Client: The chemical problem here is a mixed surface. A helix offers greasy side chains with lysines among them, and the loops beside it add exposed backbone and charges of both signs. What can an antibody do with that? The target is a tail fiber protein from Bacillota, possibly just one domain of it, and the binder is an antibody Fv.
Target sequence: MQNVGEIKLFAYDDVPCGYLECRGQKLEIVKYPKLYMMIGSKYGDCDERHFYLPNLSAEVPTGMRYCIAYMGEVPRINDEGEEK
Starting Fv, heavy then light chain: VH: DVQLQESGPSLVKPSQTLSLTCSVTGDSITNDHWSWIRKFPGNRLEYMGYVSSRGRTLYNPSLKSRISITRDTSKNQYYLDLNSVTTEDTATYYCANLNRDYWGQGTLVTVSA VL: DIVLTQSPATLSVTPGNSVSLSCRASQSVDENLHWYQQKSHESPRLLIKFASERVSGIPSRFSGSGSGTDFTLSINSVETEDFGMYFCQQGYLFPYTFGGGTKLEIK

Structure prediction before any mutation:
């Protein structure tokens, strides 16, 4: 089971189950509560019901895609890596 | 070895605010996400909401206007405030982290005149 | 909210026999369905996560299956320590919700 919020590069056309392609899309918090738990409004301010994914589409090798896990285990946070 | 312990009053009068504390030992609360869950008479469980490692909250819409979850990182504690309680808020309250299967022992709060 | 309906409400079993507990969701939760045990005067304990993944330290007689809307917790050869309440919980859509529980009791 993958970690929520981890980003992987896939060489095939399909987006695997439990992942979303990182195209900067606006998501409903209630539909992606664990992902919101991890990334919040880091990739842009929105309203009380939504948040944004990162947009990595300009950085992807041809024919590949970056995808973020929205389902899986919630990782522990390292205190030294924590931003306040 | 993370442990959670609820504390607060066992009896609250209608219209008052129910206030509970969860004391966390064995880890910093800034390292994880923390929840309140309650169990009503008759074994119905309700997820009330969480506070994230960065202090963001998400509340069950059934409680949105009445619930507040806050924390004090210097004390390693997080809190539940539930305003304007009625007898229907009588339940056993748990502090919990479902992602880790952490639970406190639970504290029964009775709302009665 | 996603409603989880557990059946039966009570299941009486002689130790050594096998049982299955049902949880049905009001809409698909994919595999984001988890099973908890709660004994009298204790806090809940997670048994199975993501429909079928047994938690470390949980006896192999516990297993879970299903996806979408129909889920089963199976206990092969029930032991006396297994009696108590069992709850399913979905983590697919906020607010997270729990089933009404199945009481497993000695026959």
């Amino acid at each position: 089971m993958q970690n929520v919020g981890e980003i992987k590069l896939f060489a095939y056309d399909d987006v695997p189950c439990g992942y979303l392609e990182c195209r900067g899309q606006k998501l409903e918090i209630v539909k992606y509560p664990k992902l919101y738990m991890m990334i919040g409004s880091k990739y842009g301010d929105c309203d009380e019901r939504h948040f944004y994914l990162p947009n990595l589409s300009a950085e992807v090798p041809t024919g590949m895609r970056y995808c973020i896990a929205y389902m899986g285990e919630v990782p522990r946070i390292n205190d030294e890596g924590e931003e306040k | 070895d993370v442990q959670l312990q609820e504390s607060g009053p066992s009896l609250v009068k209608p219209s008052q605010t129910l206030s509970l504390t969860c004391s966390v030992t064995g880890d910093s609360i800034t390292n994880d996400h923390w929840s309140w869950i309650r169990k009503f008479p008759g074994n119905r469980l309700e997820y009330m909401g969480y506070v994230s490692s960065r202090g963001r909250t998400l509340y069950n819409p059934s409680l949105k206007s009445r619930i507040s979850i806050t924390r004090d990182t210097s004390k390693n504690q997080y809190y539940l405030d539930l305003n304007s309680v009625t007898t229907e808020d009588t339940a056993t309250y748990y502090c919990a982290n479902l992602n880790r299967d952490y639970w406190g022992q639970g504290t029964l709060v009775t709302v009665s005149a | 909210d996603i409603v989880l309906t557990q059946s039966p409400a009570t299941l009486s079993v002689t130790p050594g026999n096998s049982v299955s507990l049902s949880c049905r969701a009001s809409q698909s939760v994919d595999e984001n369905l988890h099973w908890y045990q709660q004994k009298s005067h204790e806090s809940p304990r997670l048994l199975i996560k993501f429909a079928s993944e047994r938690v470390s330290g949980i006896p192999s007689r516990f297993s879970g299956s299903g996806s979408g809307t129909d889920f089963t917790l199976s206990i092969n050869s029930v032991e006396t320590e297994d009696f108590g309440m069992y709850f399913c919980q979905q983590g697919y859509l906020f607010p997270y919700t729990f089933g009404g529980g199945t009481k497993l009791e000695i026959k």

Consultant: It has to cover the grease, pair the charges and satisfy the backbone. I write H: and L: for the binder's chains, numbered sequentially along each; residues without a prefix are the target's. Structures and binding changes alike are computed predictions, and no measurement confirms them. The starting Fv is the first template. In its model, the heavy chain covers Met37 and the loop from Val74 to Asp79, while the light chain covers Val30, Lys31, Pro33 and Glu73.

Client: The first candidate carries three heavy-chain mutations: H:Y50I and H:L58K in CDR-H2, and H:R100L in CDR-H3. How does it fare?

Consultant: It ranks worse than the template, which stays as it is. In the template, the H:Tyr50 side chain hydrogen-bonds to the backbone of Pro33 and packs against Met37. H:Leu58 rests on Ile29, and H:Arg100 hydrogen-bonds to the backbone of Val74 and Pro75 while lying against Arg76. The model gives no trustworthy pose for the variant, so its new contacts can't be described. A likely factor is polarity: isoleucine and leucine can't make the side-chain hydrogen bonds of tyrosine and arginine, and lysine puts a charge where leucine met isoleucine. The three shares can't be separated.

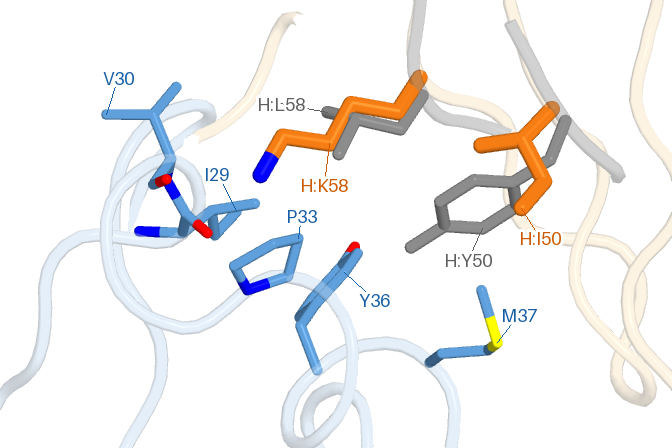
Heavy-chain H:Y50I and H:L58K near Ile29, Val30, Pro33, Tyr36 and Met37, with the variant laid onto the earlier design's pose; old side chains are gray, new ones orange and target residues blue. Dashes in these pictures mark polar contacts in a single prediction; the text goes by what most predictions agree on, which may be fewer bonds.

Client: Next, H:S53V in CDR-H2, H:R100M in CDR-H3 and L:L93W in CDR-L3, all together.

Consultant: The combination is predicted to weaken binding, so the template is unchanged. H:Ser53 sits against Ile77, H:Arg100 holds the Val74 and Pro75 backbone, and L:Leu93 packs on Val30 and Lys31. Again the variant's pose is too uncertain to read. Methionine, like leucine, can't replace arginine's hydrogen bonds, which may contribute, but nothing here isolates one mutation.

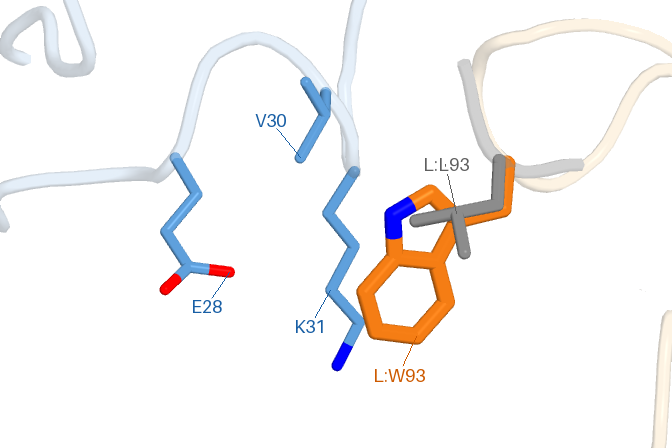
Light-chain L:L93W beside Glu28, Val30 and Lys31.

Client: What about a single mutation in CDR-L3, L:F94R?

Consultant: Predicted affinity falls, and the template stands. L:Phe94 packs on Val30 and Pro33, and its backbone hydrogen-bonds with the backbone of Val30. The arginine variant has no reliable modelled pose. This time the mutation acts alone, and charge offers a plausible reason: arginine brings a positive group to a patch that already holds Lys31 and Lys34.

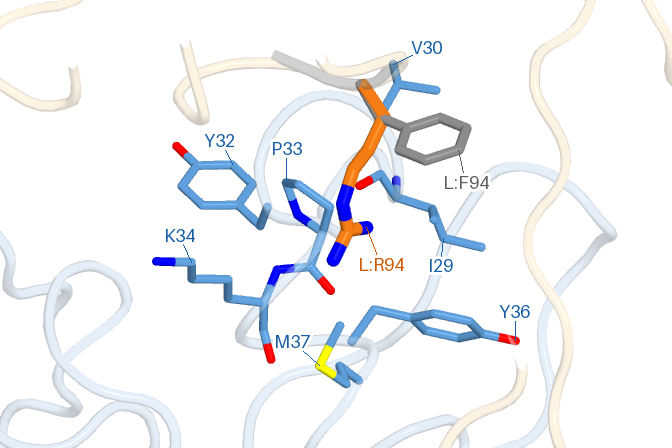
Light-chain L:F94R near Ile29, Val30, Tyr32, Pro33, Lys34, Tyr36 and Met37, with the variant laid onto the earlier design's pose.

Client: Then a heavy-chain pair: H:N31S in CDR-H1 with H:S53K in CDR-H2.

Consultant: This pair ranks worse and isn't carried forward. H:Asn31 packs on Ile77 and shares a backbone-to-backbone hydrogen bond with it; H:Ser53 touches the same isoleucine. No dependable pose shows what replaces those contacts. Lysine's charge is probably a poor match for Ile77, though the serine at 31 may matter as well.

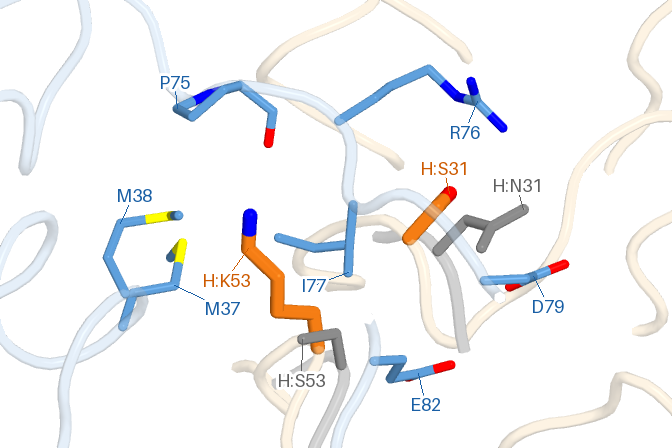
Heavy-chain H:N31S and H:S53K near Met37, Met38, Pro75, Arg76, Ile77, Asp79 and Glu82, with the variant laid onto the earlier design's pose.

Client: Now three light-chain mutations: L:N32D in CDR-L1, plus L:Y92M and L:F94A in CDR-L3.

Consultant: Predicted affinity increases by a large margin, and this candidate becomes the template. L:Asn32 has only slight contact with Met71, whereas L:Asp32 forms a salt bridge with Lys34. L:Ala94 keeps the backbone hydrogen bond with Val30 and the packing on Val30 and Pro33, despite being much smaller than phenylalanine. L:Met92, like the tyrosine before it, makes only light contact, now with Lys31, Pro33 and Tyr70.

Client: Does anything shift elsewhere?

Consultant: H:Asn31 gains packing on Arg76 and a side-chain hydrogen bond to the backbone of Asp79, and L:Phe50 gains packing on Glu73. L:Leu93 loses its contact with Val30. The new charge pair with Lys34 is the clearest chemical gain, but the trio arrives together, so the credit stays shared.

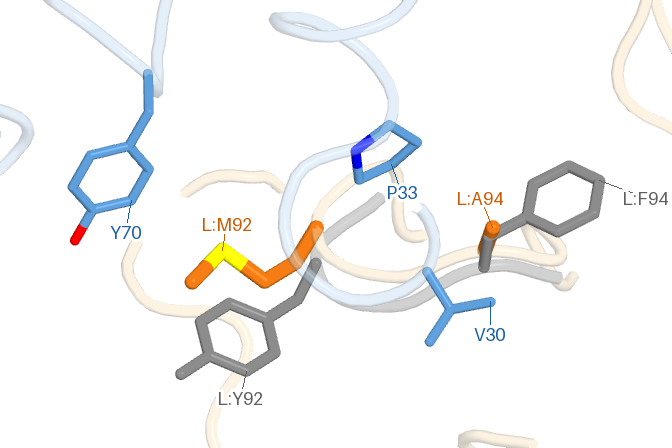
Light-chain L:Y92M and L:F94A near Val30, Pro33 and Tyr70.

Client: On that template, try H:R56N in CDR-H2.

Consultant: It is predicted to strengthen binding and becomes the new template. H:Arg56 hydrogen-bonds to the backbone of Tyr36 and Met37 and packs on Tyr36 and Gly40. H:Asn56 keeps only the Tyr36 part of this. Meanwhile H:Tyr50 hydrogen-bonds to the backbone of Pro33 and Met37, and H:Ser52 packs on Met37, though H:Asn31 loses its hydrogen bond to the Asp79 backbone. One possible reason is that the shorter, neutral side chain removes a positive charge from a lysine-bearing surface.

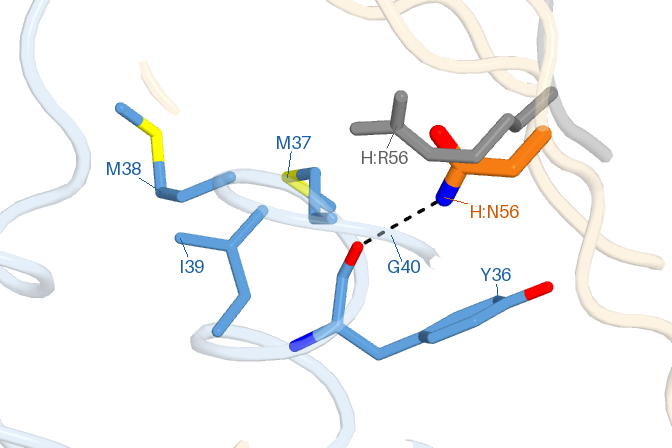
Heavy-chain H:R56N near Tyr36, Met37, Met38, Ile39 and Gly40.

Client: Next come L:D30F in CDR-L1 and L:Y96F in CDR-L3.

Consultant: This candidate ranks better, so it takes over as the template. Position L:30 packs on Met71 before and after, and position L:96 packs on Pro33 before and after. The visible gain is at L:Met92, which now packs on Tyr70 and Met71. Replacing a charged aspartate with a greasy aromatic beside methionine is a sensible match, but the pair doesn't reveal which mutation matters more.

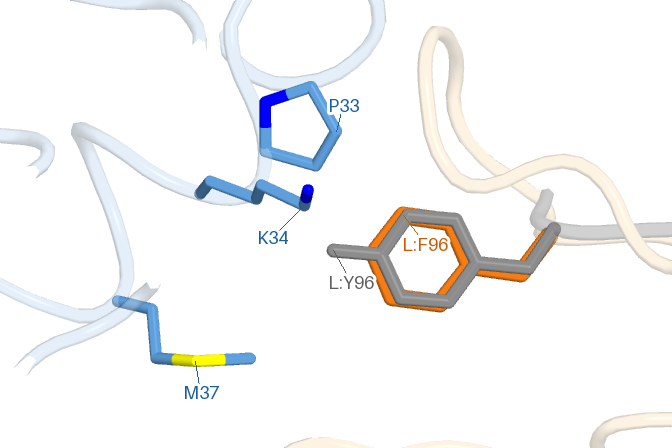
Light-chain L:Y96F near Pro33, Lys34 and Met37.

Client: Does H:N31S do any differently on this template, paired with L:F30I?

Consultant: Predicted affinity decreases, and the template remains. Here H:Asn31 packs on Arg76 and Ile77, keeps its backbone hydrogen bond with Ile77, and reaches the Asp79 backbone with its side chain. H:Ser31 keeps the backbone bond and hydrogen-bonds to the Ile77 backbone and the Asp79 side chain, but loses the packing. L:Ile30 still packs on Met71 and adds Cys17. Other changes go both ways: H:Asn99 gains a hydrogen bond to the Val74 backbone, while H:Arg100 loses the one to Pro75 and H:Tyr50 the one to Met37. Serine's smaller size may explain the lost packing; the share due to L:F30I is unknown.

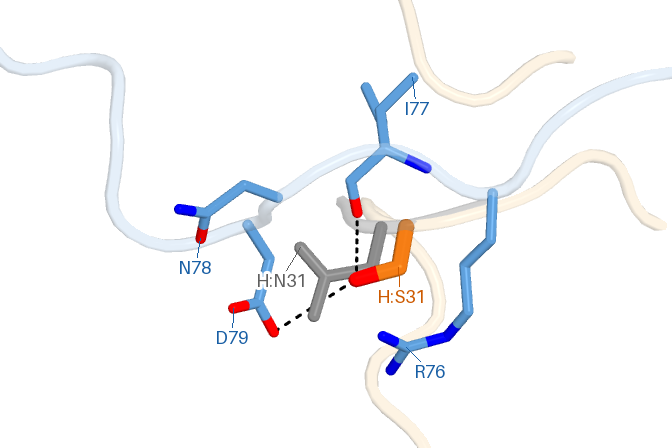
Heavy-chain H:N31S near Arg76, Ile77, Asn78 and Asp79.

Client: Consider three light-chain mutations: L:D32F, L:M92L and L:A94F.

Consultant: The trio ranks far worse, and the template is kept. The salt bridge from L:Asp32 to Lys34 disappears; L:Phe32 packs on Pro33, Tyr36 and Met37 instead. L:Leu92 moves to Ile29, and L:Phe94 leaves Val30 and Pro33 for Glu48. The whole predicted pose is different, so contacts can't be compared one for one. Losing the acid that pairs with Lys34 is a reasonable partial explanation.

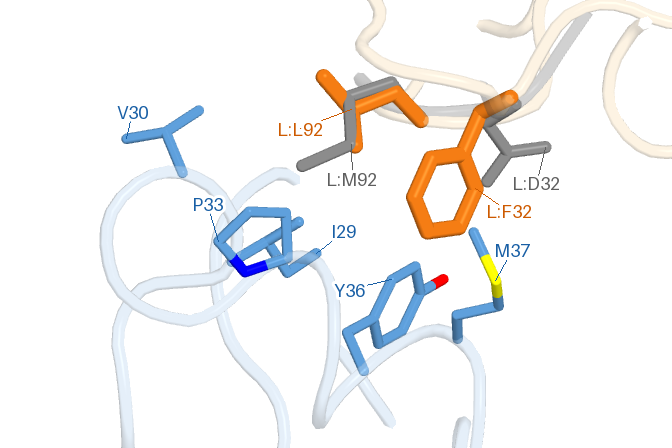
Light-chain L:D32F and L:M92L near Ile29, Val30, Pro33, Tyr36 and Met37, with the old binder laid onto the new pose.

Client: And H:S28P in CDR-H1 with H:N56S in CDR-H2?

Consultant: Predicted affinity stays about the same, and the template isn't replaced. H:Ser28 has only a faint contact with Asp79, and proline has no lasting one. H:Ser56 still packs on Tyr36 but gives up asparagine's hydrogen bond to that residue's backbone, and H:Arg54 no longer packs on Ile39. The contacts don't show why these losses cost so little.

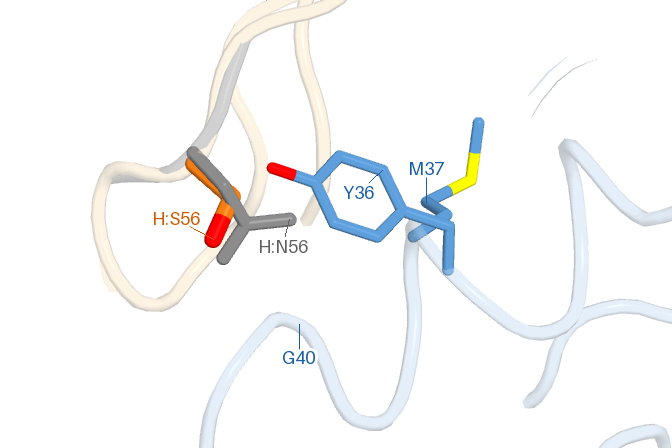
Heavy-chain H:N56S near Tyr36, Met37 and Gly40.

Client: Suppose H:N31F in CDR-H1 joins L:F96I in CDR-L3.

Consultant: Together they are predicted to weaken binding greatly, so neither is kept. H:Phe31 packs on Arg76, Ile77 and Asn78, but the hydrogen bonds to Ile77 and Asp79 are gone. L:Ile96 has no steady target contact, where L:Phe96 covers Pro33. H:Asp32 gains a salt bridge with Arg76, yet H:Tyr50 loses its hydrogen bonds to the Pro33 and Met37 backbone. Phenylalanine's side chain can't hydrogen-bond as asparagine's does, which may be part of the cost.

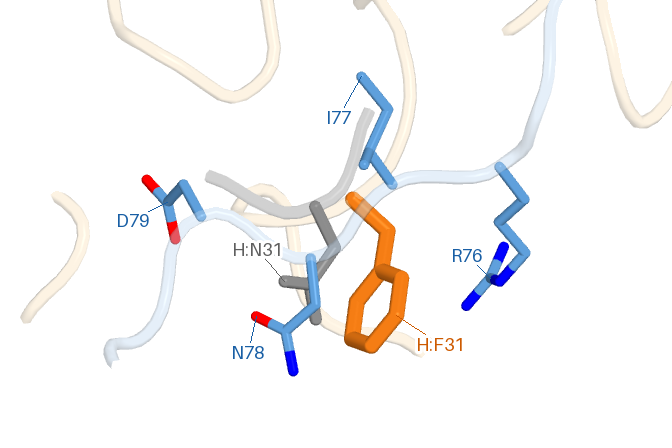
Heavy-chain H:N31F near Arg76, Ile77, Asn78 and Asp79.

Client: How about L:K49R alone, in the light-chain framework?

Consultant: The prediction barely moves, and the template stays. Lysine and arginine both form a salt bridge with Glu73. Their shared positive charge is the likely reason the swap is neutral.

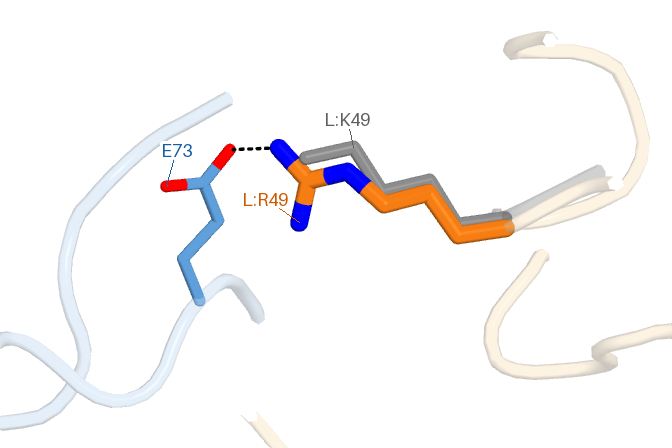
Light-chain L:K49R beside Glu73.

Client: Then H:N56Q in CDR-H2, L:F30I in CDR-L1 and L:K49N in the framework.

Consultant: That candidate ranks worse and is set aside. H:Gln56 packs on Tyr36 and Gly40 and hydrogen-bonds to Ser41, but loses the bond to the Tyr36 backbone. L:Ile30 still packs on Met71. L:Asn49 has no steady target contact, so the Glu73 salt bridge is gone; an uncharged side chain can't form one. H:Arg54 also loses Ile39 and Lys42, and L:Met92 loses Tyr70. The missing charge pair is a plausible contributor, not a proven cause.

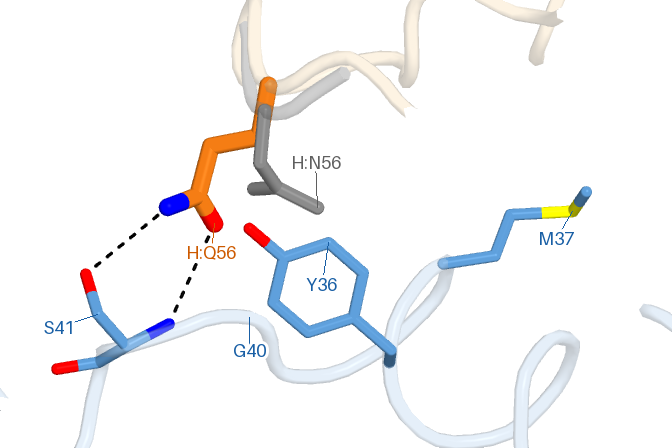
Heavy-chain H:N56Q near Tyr36, Met37, Gly40 and Ser41.

Client: Next, H:N31V in CDR-H1 with H:R100I in CDR-H3.

Consultant: Predicted affinity falls, leaving the template in place. H:Val31 keeps the backbone bond and packing with Ile77 but loses Arg76 and the Asp79 backbone. H:Ile100 has no steady target contact, so arginine's hydrogen bonds to Val74 and Pro75 vanish. New contacts, including a salt bridge from H:Asp32 to Arg76, don't make up for this in the prediction. Both replacements lack a side chain able to hydrogen-bond, which fits the result without dividing the blame.

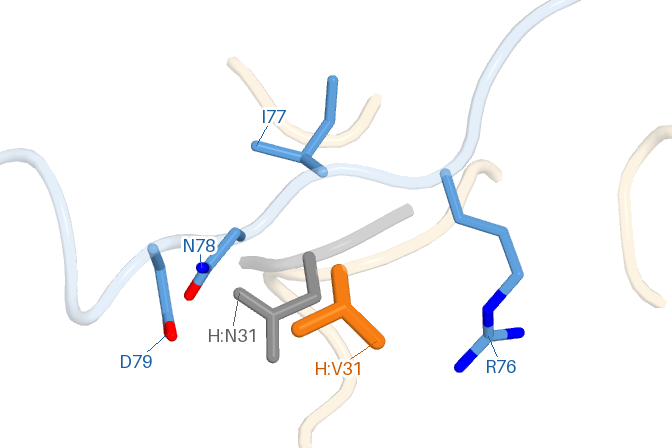
Heavy-chain H:N31V near Arg76, Ile77, Asn78 and Asp79.

Client: What does L:L93N do in CDR-L3?

Consultant: Predicted affinity is essentially unchanged, and the template is retained. L:Leu93 packs on Lys31; L:Asn93 has only light contact with Val30, Lys31 and Pro33. This contact probably contributes little to the predicted binding.

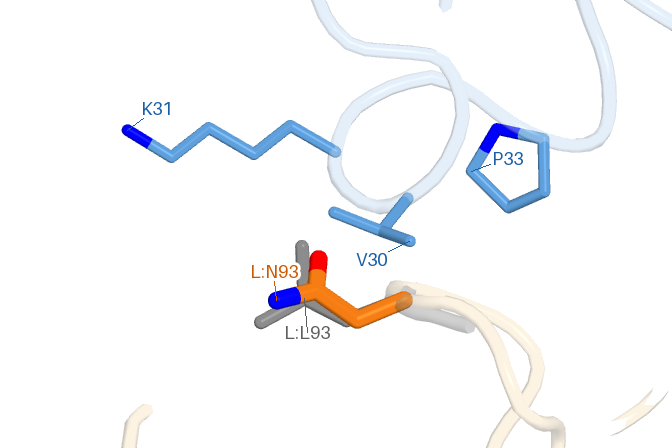
Light-chain L:L93N near Val30, Lys31 and Pro33.

Client: And L:L93I at the same position?

Consultant: It ranks level with the template, which isn't replaced. Isoleucine packs on Lys31 as leucine does, and the two are alike in size and greasiness.

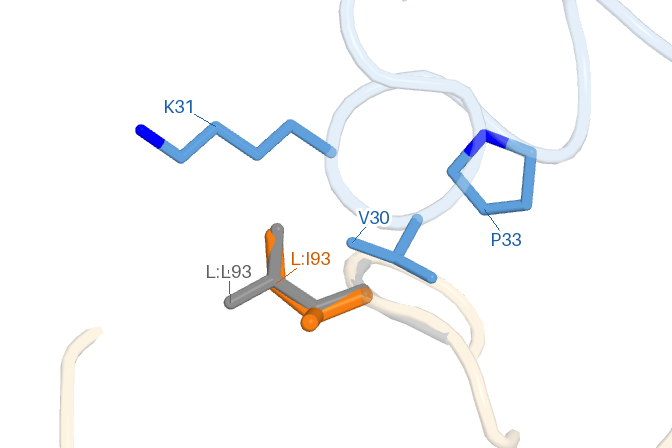
Light-chain L:L93I near Val30, Lys31 and Pro33.

Client: So which design stands as the overall best?

Consultant: The template carrying L:N32D, L:Y92M, L:F94A, H:R56N, L:D30F and L:Y96F. It ranks far better than the starting Fv, and its predicted interface is confident.
Best design, heavy then light chain: VH: DVQLQESGPSLVKPSQTLSLTCSVTGDSITNDHWSWIRKFPGNRLEYMGYVSSRGNTLYNPSLKSRISITRDTSKNQYYLDLNSVTTEDTATYYCANLNRDYWGQGTLVTVSA VL: DIVLTQSPATLSVTPGNSVSLSCRASQSVFEDLHWYQQKSHESPRLLIKFASERVSGIPSRFSGSGSGTDFTLSINSVETEDFGMYFCQQGMLAPFTFGGGTKLEIK

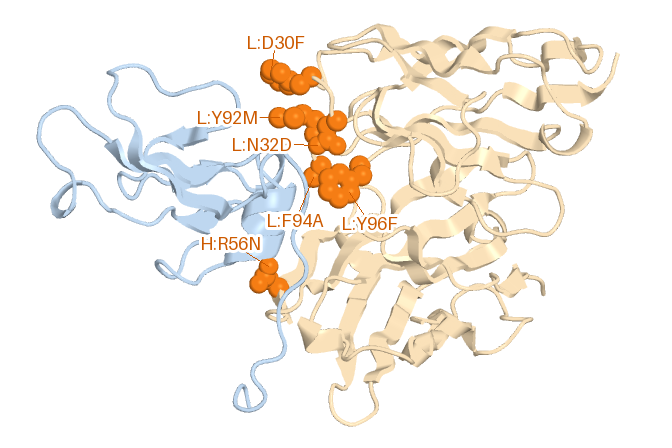
The whole complex, with the target pale blue, the binder pale orange and the side chains that differ from the start shown as orange spheres.

Client: What does this target want from a binder, then?

Consultant: The predictions favor matched charges at the edges. An acid at L:32 faces Lys34, and a lysine or arginine at L:49 faces Glu73. On the light chain they also favor a small alanine at L:94 against Val30 and Pro33, aromatics at L:30 and L:96 over Met71 and Pro33, and methionine at L:92 near Tyr70 and Met71. Those light-chain preferences, L:32 included, come from combined mutations, so each is tentative.

Client: And the heavy chain?

Consultant: They favor asparagine at H:31, against Arg76, Ile77 and the Asp79 backbone, and arginine at H:100 for the Val74 and Pro75 backbone. Every replacement tried at either position ranks worse, though always with a companion mutation. H:Tyr50 and H:Leu58 look worth keeping over Pro33, Met37 and Ile29, on thinner evidence. At H:56, a short polar side chain suits Tyr36: asparagine outranks arginine in a direct test, and serine comes out level alongside another mutation.

Client: What should a designer avoid?

Consultant: Arginine at L:94, the clearest warning because it is tested alone. More tentatively, avoid losing the charge at L:49, greasy side chains at H:31 or H:100, and valine or lysine at H:53 beside Ile77. L:93 is forgiving of leucine, isoleucine or asparagine, so it is a poor place to look for gains. One question stays open: L:Glu53 sits close to Glu73, like charge near like, and no candidate tests a change there.